Reading a minibinder's interface with a PqqD family protein

The surface this binder covers is a stretch of strands and loops with helices alongside. It belongs to a PqqD family protein from Cyanophyceae, possibly just one domain of it. Every structure here is computed, and every verdict on binding comes from a predicted interface, not a measurement.

Target sequence: MTALQTLTVADDGFGFDTSTGETYTLNSCGHLVLQQLQQGKNRTQIALLLSEQFGIAQSSTERDVSDFMQQLEMLGFIQSNLAGVKR

Starting binder, 72 residues: MSMREKIREIIKKLIEILKRLREEEGYLEEDEERYLRRAEKSLYILENGFAELVRRAEEANPNPPFWIVKLN

Predicted structure:
Amino acid sequence: MTALQTLTVADDGFGFDTSTGETYTLNSCGHLVLQQLQQGKNRTQIALLLSEQFGIAQSSTERDVSDFMQQLEMLGFIQSNLAGVKR
Amino acid sequence: MSMREKIREIIKKLIEILKRLREEEGYLEEDEERYLRRAEKSLYILENGFAELVRRAEEANPNPPFWIVKLN
């Protein structure tokens, strides 16, 4: 089980990481992205979903998803190569 | 059972396991004490003050569309 899978989030944004005992909160859109990542979706698939659901350009949603994945990486939930950050 | 209630039961069970281990062994390792302290804080936050901590997180993150914030 990856570190991402040890984070459980309730509908009100209350998150608990069973591996560390720590508590988090996410906004509703962050929770949606987390659920897609936990289902094995990649950054591009999630960005497309958000683009279609909210009517936002996919280039914008790809940037937003990448930024969120960097937040997850900084917290230790995903590895840097999965966050998709390349310069 | 709601996911919130499931999380509450998980935290309670983990606290019970660690407290029983401490009673049986007479001590906990440093990482186990740290986890127990975190889990007790997590249960406290679940029962008290979560809404205020969410409000503070929203104030600290006014513009990004997606965010996650550590509370304890």

The binder's helices lie over the target's F14, F16 and the loop after them, while its tail runs along target residues T23 to N27 and reaches the helices. Each round mutates the template, meaning the best design so far, and is judged against it.

1. Would you call R38K a gain or a loss for predicted binding? Seemingly a gain. In the binder's second helix, arginine hydrogen-bonds to the backbone of target T20 and forms a salt bridge with E22. Lysine keeps the positive charge but here only rests against target G21 and E22, so the contacts do not explain the improvement. R38K enters the template.

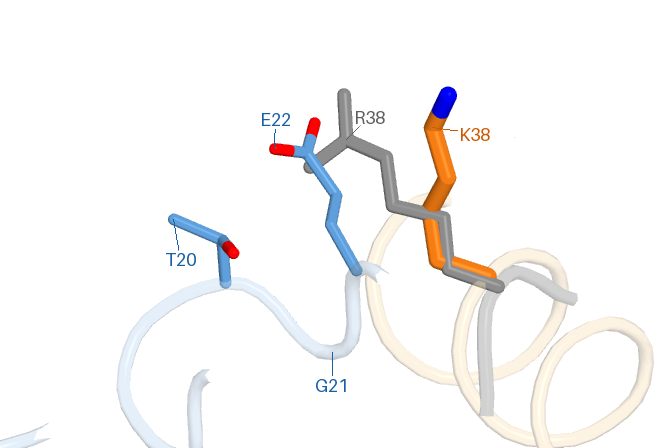
R38K near target T20, G21 and E22, with the old side chain gray, the new one orange and target residues blue. These views use one predicted model apiece and draw its polar contacts as dashes; some don't hold up in repeat predictions, and the text doesn't count them.

2. What is your verdict on A39L/I45M/L46V: tighter, looser or the same? Much looser, by prediction. Within the second helix, L39 reaches target F16, M45 trades target T23 for F14, and V46 stays on F14. Meanwhile the first helix loses contacts with target A10 and D12, suggesting that the repacking shifts it. The template stays.

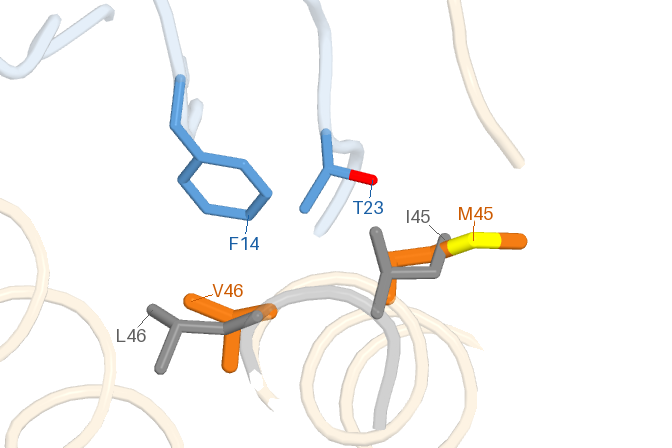
I45M and L46V beside target F14 and T23.

3. Is the predicted effect of A39S/F66N/W67Y on affinity positive, negative or null? Negative. S39 only grazes the target, and Y67 keeps the tryptophan's contacts. In the binder's tail loop, N66 gains a hydrogen bond to the backbone of target D64 but leaves V33, L50 and V65. Giving up that hydrophobic packing is a plausible cost, though it is not tested alone. Nothing carries forward.

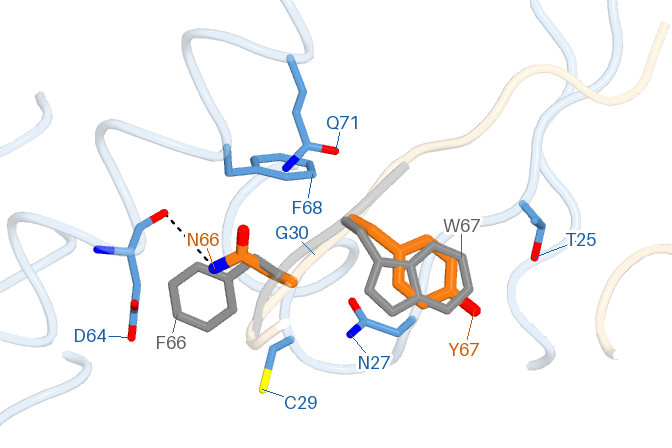
F66N and W67Y near target N27, C29, D64 and F68.

4. Does W67Y alone strike you as a gain or a loss? A predicted loss, so tryptophan stays. Both rings lie against target T25, L26 and N27, with the same backbone hydrogen bonds to N27. The contacts offer no explanation, but this mutation could account for some of the previous round's decline.

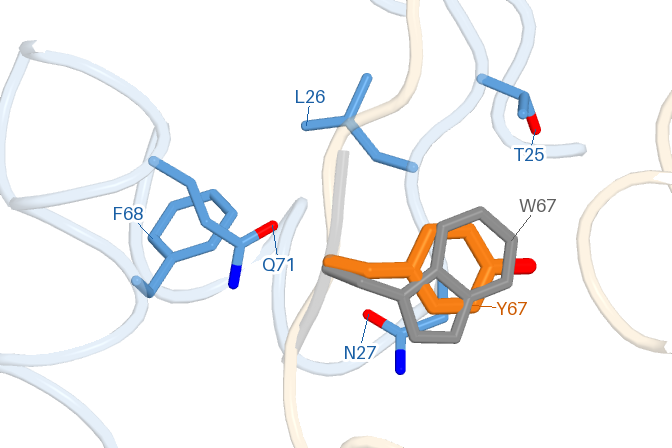
W67Y against target T25, L26 and N27.

5. Tighter, looser or unchanged with I7F/F66N/I68N? Far looser in the prediction, and the variant is dropped. It cannot be placed reliably, so its contacts are unknown. In the template, binder I7 touches target F14 and F16, while binder F66 and I68 flank target F68. Enlarging the first and making the others polar may disturb both hydrophobic patches at once.

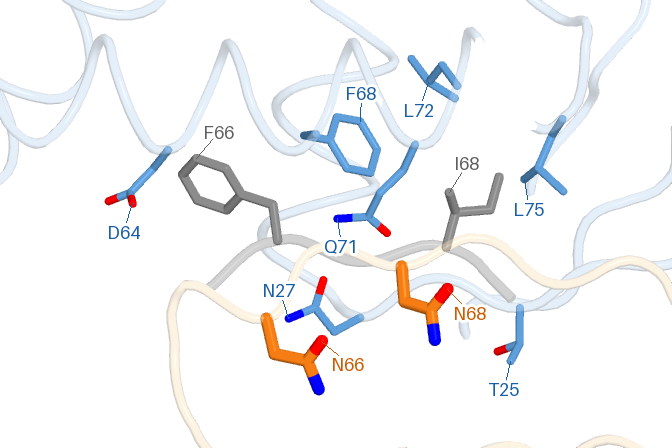
I68N and F66N, laid onto the template's pose, near target F68, L72 and L75.

6. Is the effect of I11W positive, negative or null? Strongly negative for predicted affinity, with no trustworthy docked position. The isoleucine, in the binder's first helix, sits against target F16. Tryptophan is also hydrophobic but much larger, and probably does not fit. Isoleucine stays.

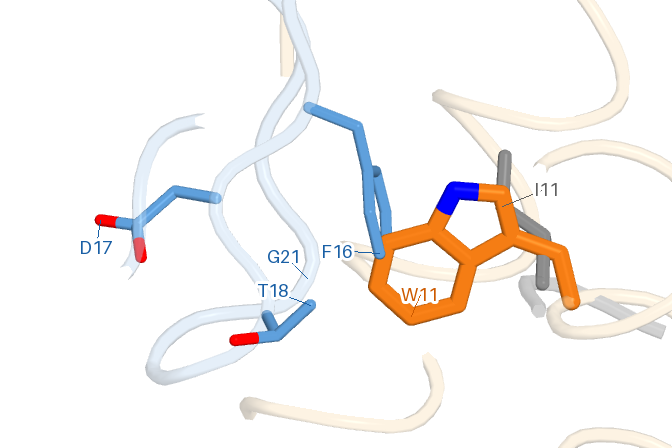
I11W, laid onto the template's pose, near target F16, D17 and T18.

7. Gain or loss for I11L/F50H/L71D? Seemingly a large loss of predicted binding, and the template holds. Again the placement is uncertain. Binder I11 ordinarily meets target F16, F50 in the third helix covers target F14 and T25, and binder L71 lies along target T23 to T25. Polar or charged replacements at the latter two sites may be costly, but the mutations cannot be separated.

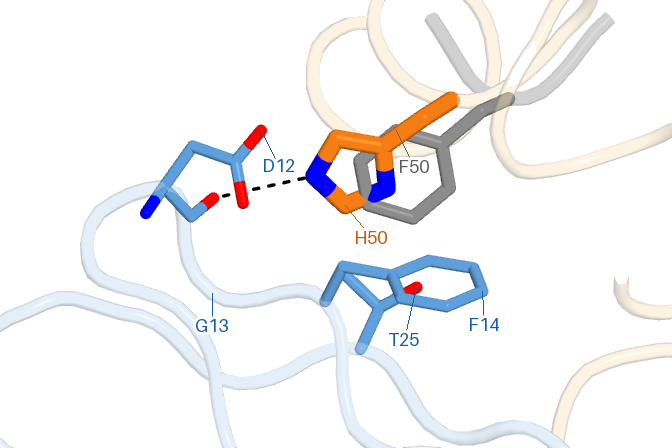
F50H near target D12, G13, F14 and T25.

8. How would you judge P65K/W67Q/K70M: tighter, looser or the same? Tighter, as modelled. In the binder's tail, K65 adds a salt bridge to target D64. Q67 leaves target T25 and L26 but keeps the backbone bonds to N27, and M70 still lies on target E22 and Y24, without lysine's salt bridge. No single mutation can take the credit, and all three join the template.

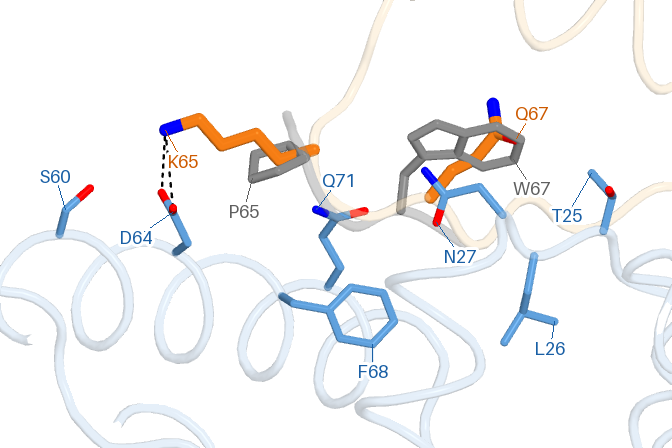
W67Q and P65K near target T25, N27 and D64.

9. Does L46A/Q67Y/M70K have a positive, negative or null effect? Negative, the prediction says. A46 still touches target F14 with a smaller side chain, and Y67 brings a ring back onto target T25 and L26. K70 touches target Y24 without regaining the salt bridge to E22. The cause is unresolved, and none is kept.

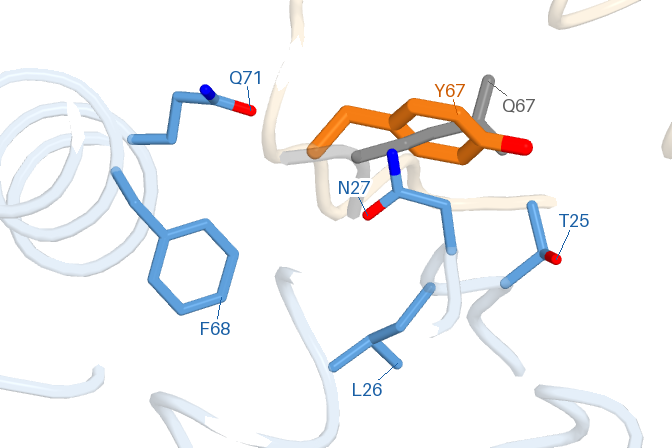
Q67Y beside target T25, L26 and N27.

10. Would you expect K65P to be a gain or a loss? Seemingly neither, as predicted binding is about level. Proline loses the salt bridge but still touches target D64 and keeps the backbone bond to N27. This suggests that round 8 owes more to Q67, M70 or both than to the charge pair. The template retains lysine.

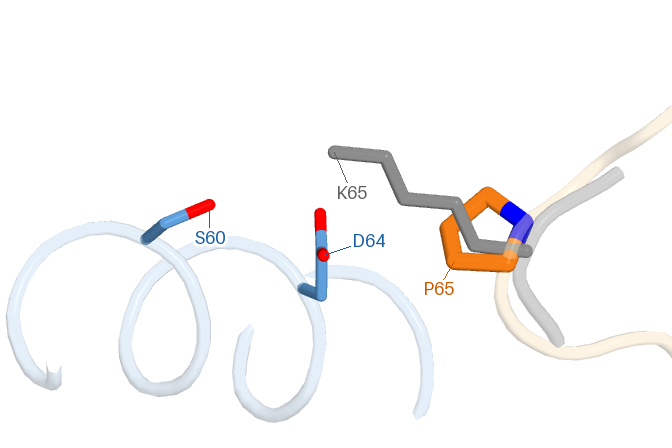
K65P near target S60 and D64.

11. And your verdict on P64S/K65P/Q67Y? Looser in the model, so the template stands. Binder S64 loses the proline's backbone bond to target N27, binder P65 gives up the salt bridge, and Y67 adds contact with target L26. Since K65P alone makes little difference, suspicion falls on the more flexible serine, the tyrosine or both.

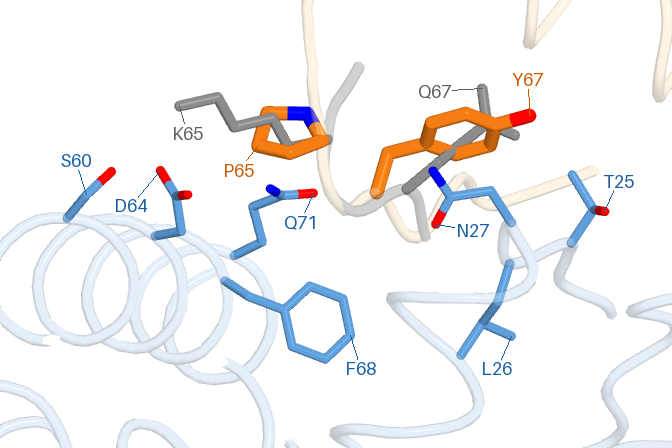
Q67Y and K65P near target L26, N27 and D64.

12. Positive, negative or null for K38R/S42A/F50M? Negative for computed affinity, and none is adopted. R38 regains its bond to target T20. In the same helix, A42 lacks the hydroxyl that bonds to target T23 and the backbone of G21. M50 keeps target F14 but loses D12, G13 and T25. Either loss could matter, as could undoing round 1.

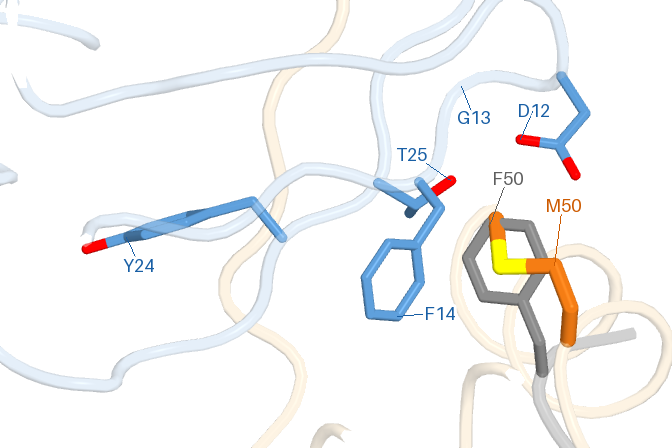
F50M near target D12, G13, F14 and T25.

13. Is F66P a gain or a loss, in your view? A loss for predicted binding. Phenylalanine reaches in among the target's helices, whereas proline keeps C29, V33, D64 and F68 but misses G30, L50 and V65. The pocket seems to reward a large hydrophobic side chain, which also fits the N66 variants. Phenylalanine stays.

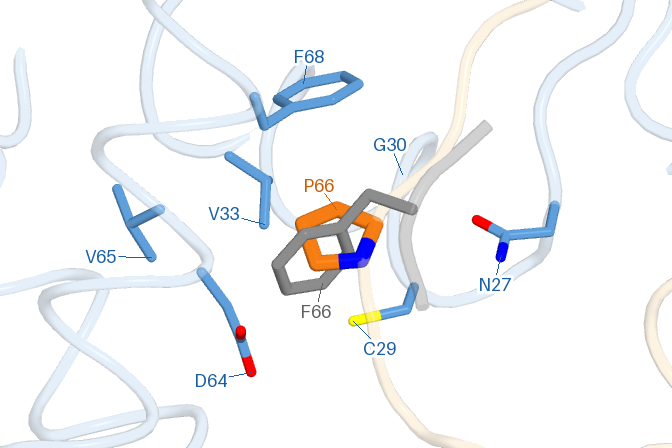
F66P among target C29, V33, V65 and F68.

14. Does Q67K bind tighter, looser or the same? Much looser, as computed. Lysine keeps glutamine's contacts with target N27, although binder P64 loses its bond to that residue and binder F66 leaves target G30. These small shifts hardly explain so large a drop; a positive charge may be unwelcome here. Glutamine stays.

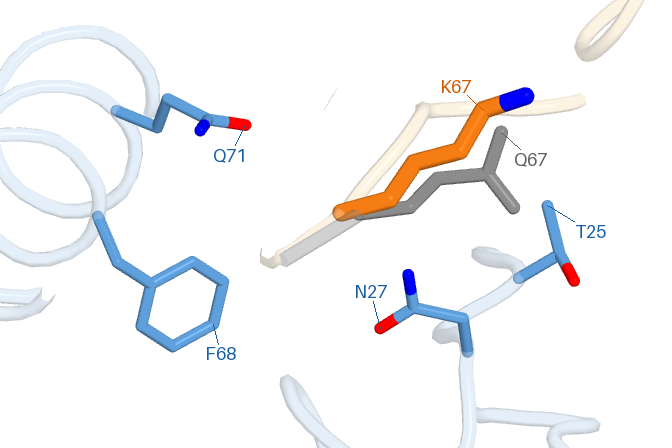
Q67K near target T25, N27 and Q71.

15. Is the predicted effect of V69A positive, negative or null? Negative, so valine remains. Both residues pair with target T25 through backbone hydrogen bonds. Valine favors a strand shape more than alanine does, so it may steady the binder's short strand without any side-chain contact with the target.

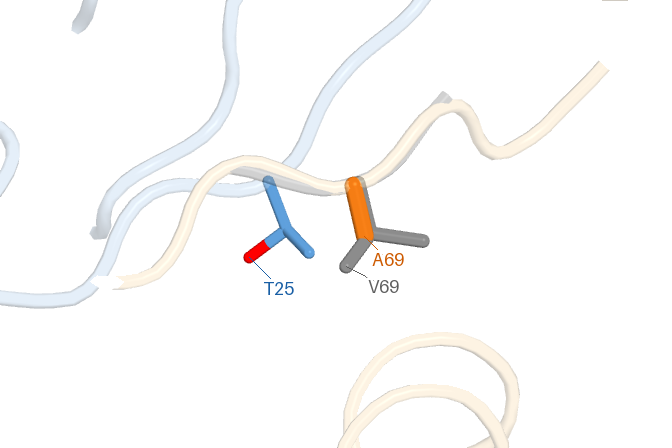
V69A opposite target T25.

16. Would you call K38R/Q67W/L71I a gain or a loss? A large predicted loss, leaving the template unchanged. R38 again bonds to target T20, W67 touches target N27 without recovering T25 and L26, and binder I71 keeps the leucine's partners. Elsewhere, binder R4, V54 and P64 each lose contact with part of the target. The contacts do not single out a culprit.

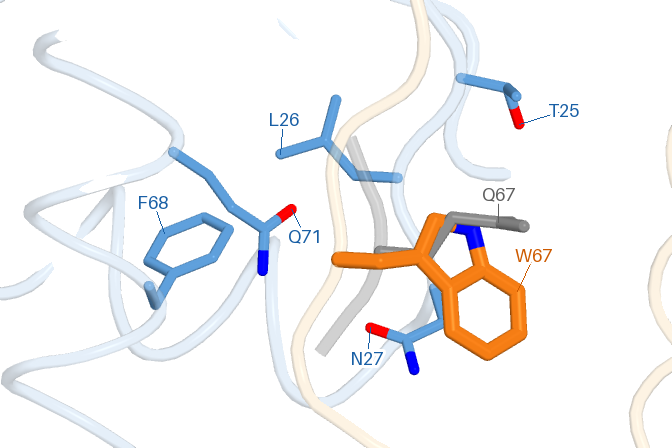
Q67W near target T25, L26 and N27.

The best design overall is the one from round 8, carrying R38K/P65K/W67Q/K70M. Its interface is modelled with confidence, and it is predicted to bind far better than the start.

Final sequence: MSMREKIREIIKKLIEILKRLREEEGYLEEDEERYLRKAEKSLYILENGFAELVRRAEEANPNPKFQIVMLN

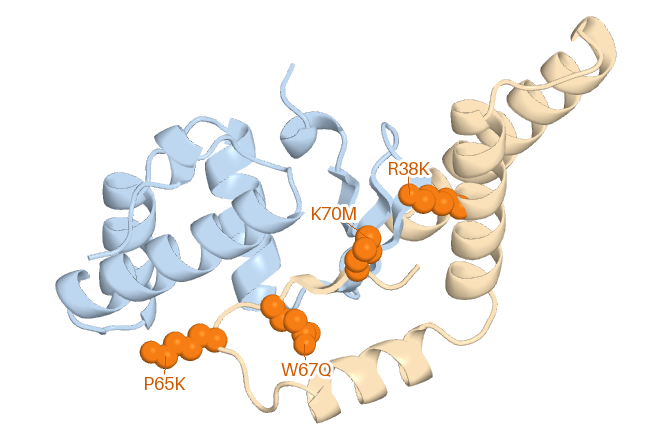
The final complex, with the target pale blue, the binder pale orange and side chains that differ from the start as orange spheres.

For this target, the predictions favor a binder that covers two hydrophobic patches and pairs its backbone with the strand between them. Among the target's helices, they favor a large hydrophobic residue at binder position 66, with isoleucine at 68 alongside. Over target F14 and F16, the best design keeps aliphatic side chains at binder positions 7, 11 and 46, and phenylalanine at 50. Backbone bonds from binder positions 67, 69 and 71 meet target N27, T25 and T23, with strand-forming valine preferred to alanine at 69.

Near target G21 and E22, the predictions favor lysine over arginine at binder position 38, and the best design retains a hydrogen-bonding serine at 42. Binder Q67 and M70 are supported as part of a combination, while position 65 accepts lysine or proline. The clearest things to avoid are tryptophan at 11, proline at 66, lysine or tyrosine at 67, and alanine at 69. Polar replacements at binder positions 50, 66, 68 and 71 also fare poorly, though they appear only alongside other mutations.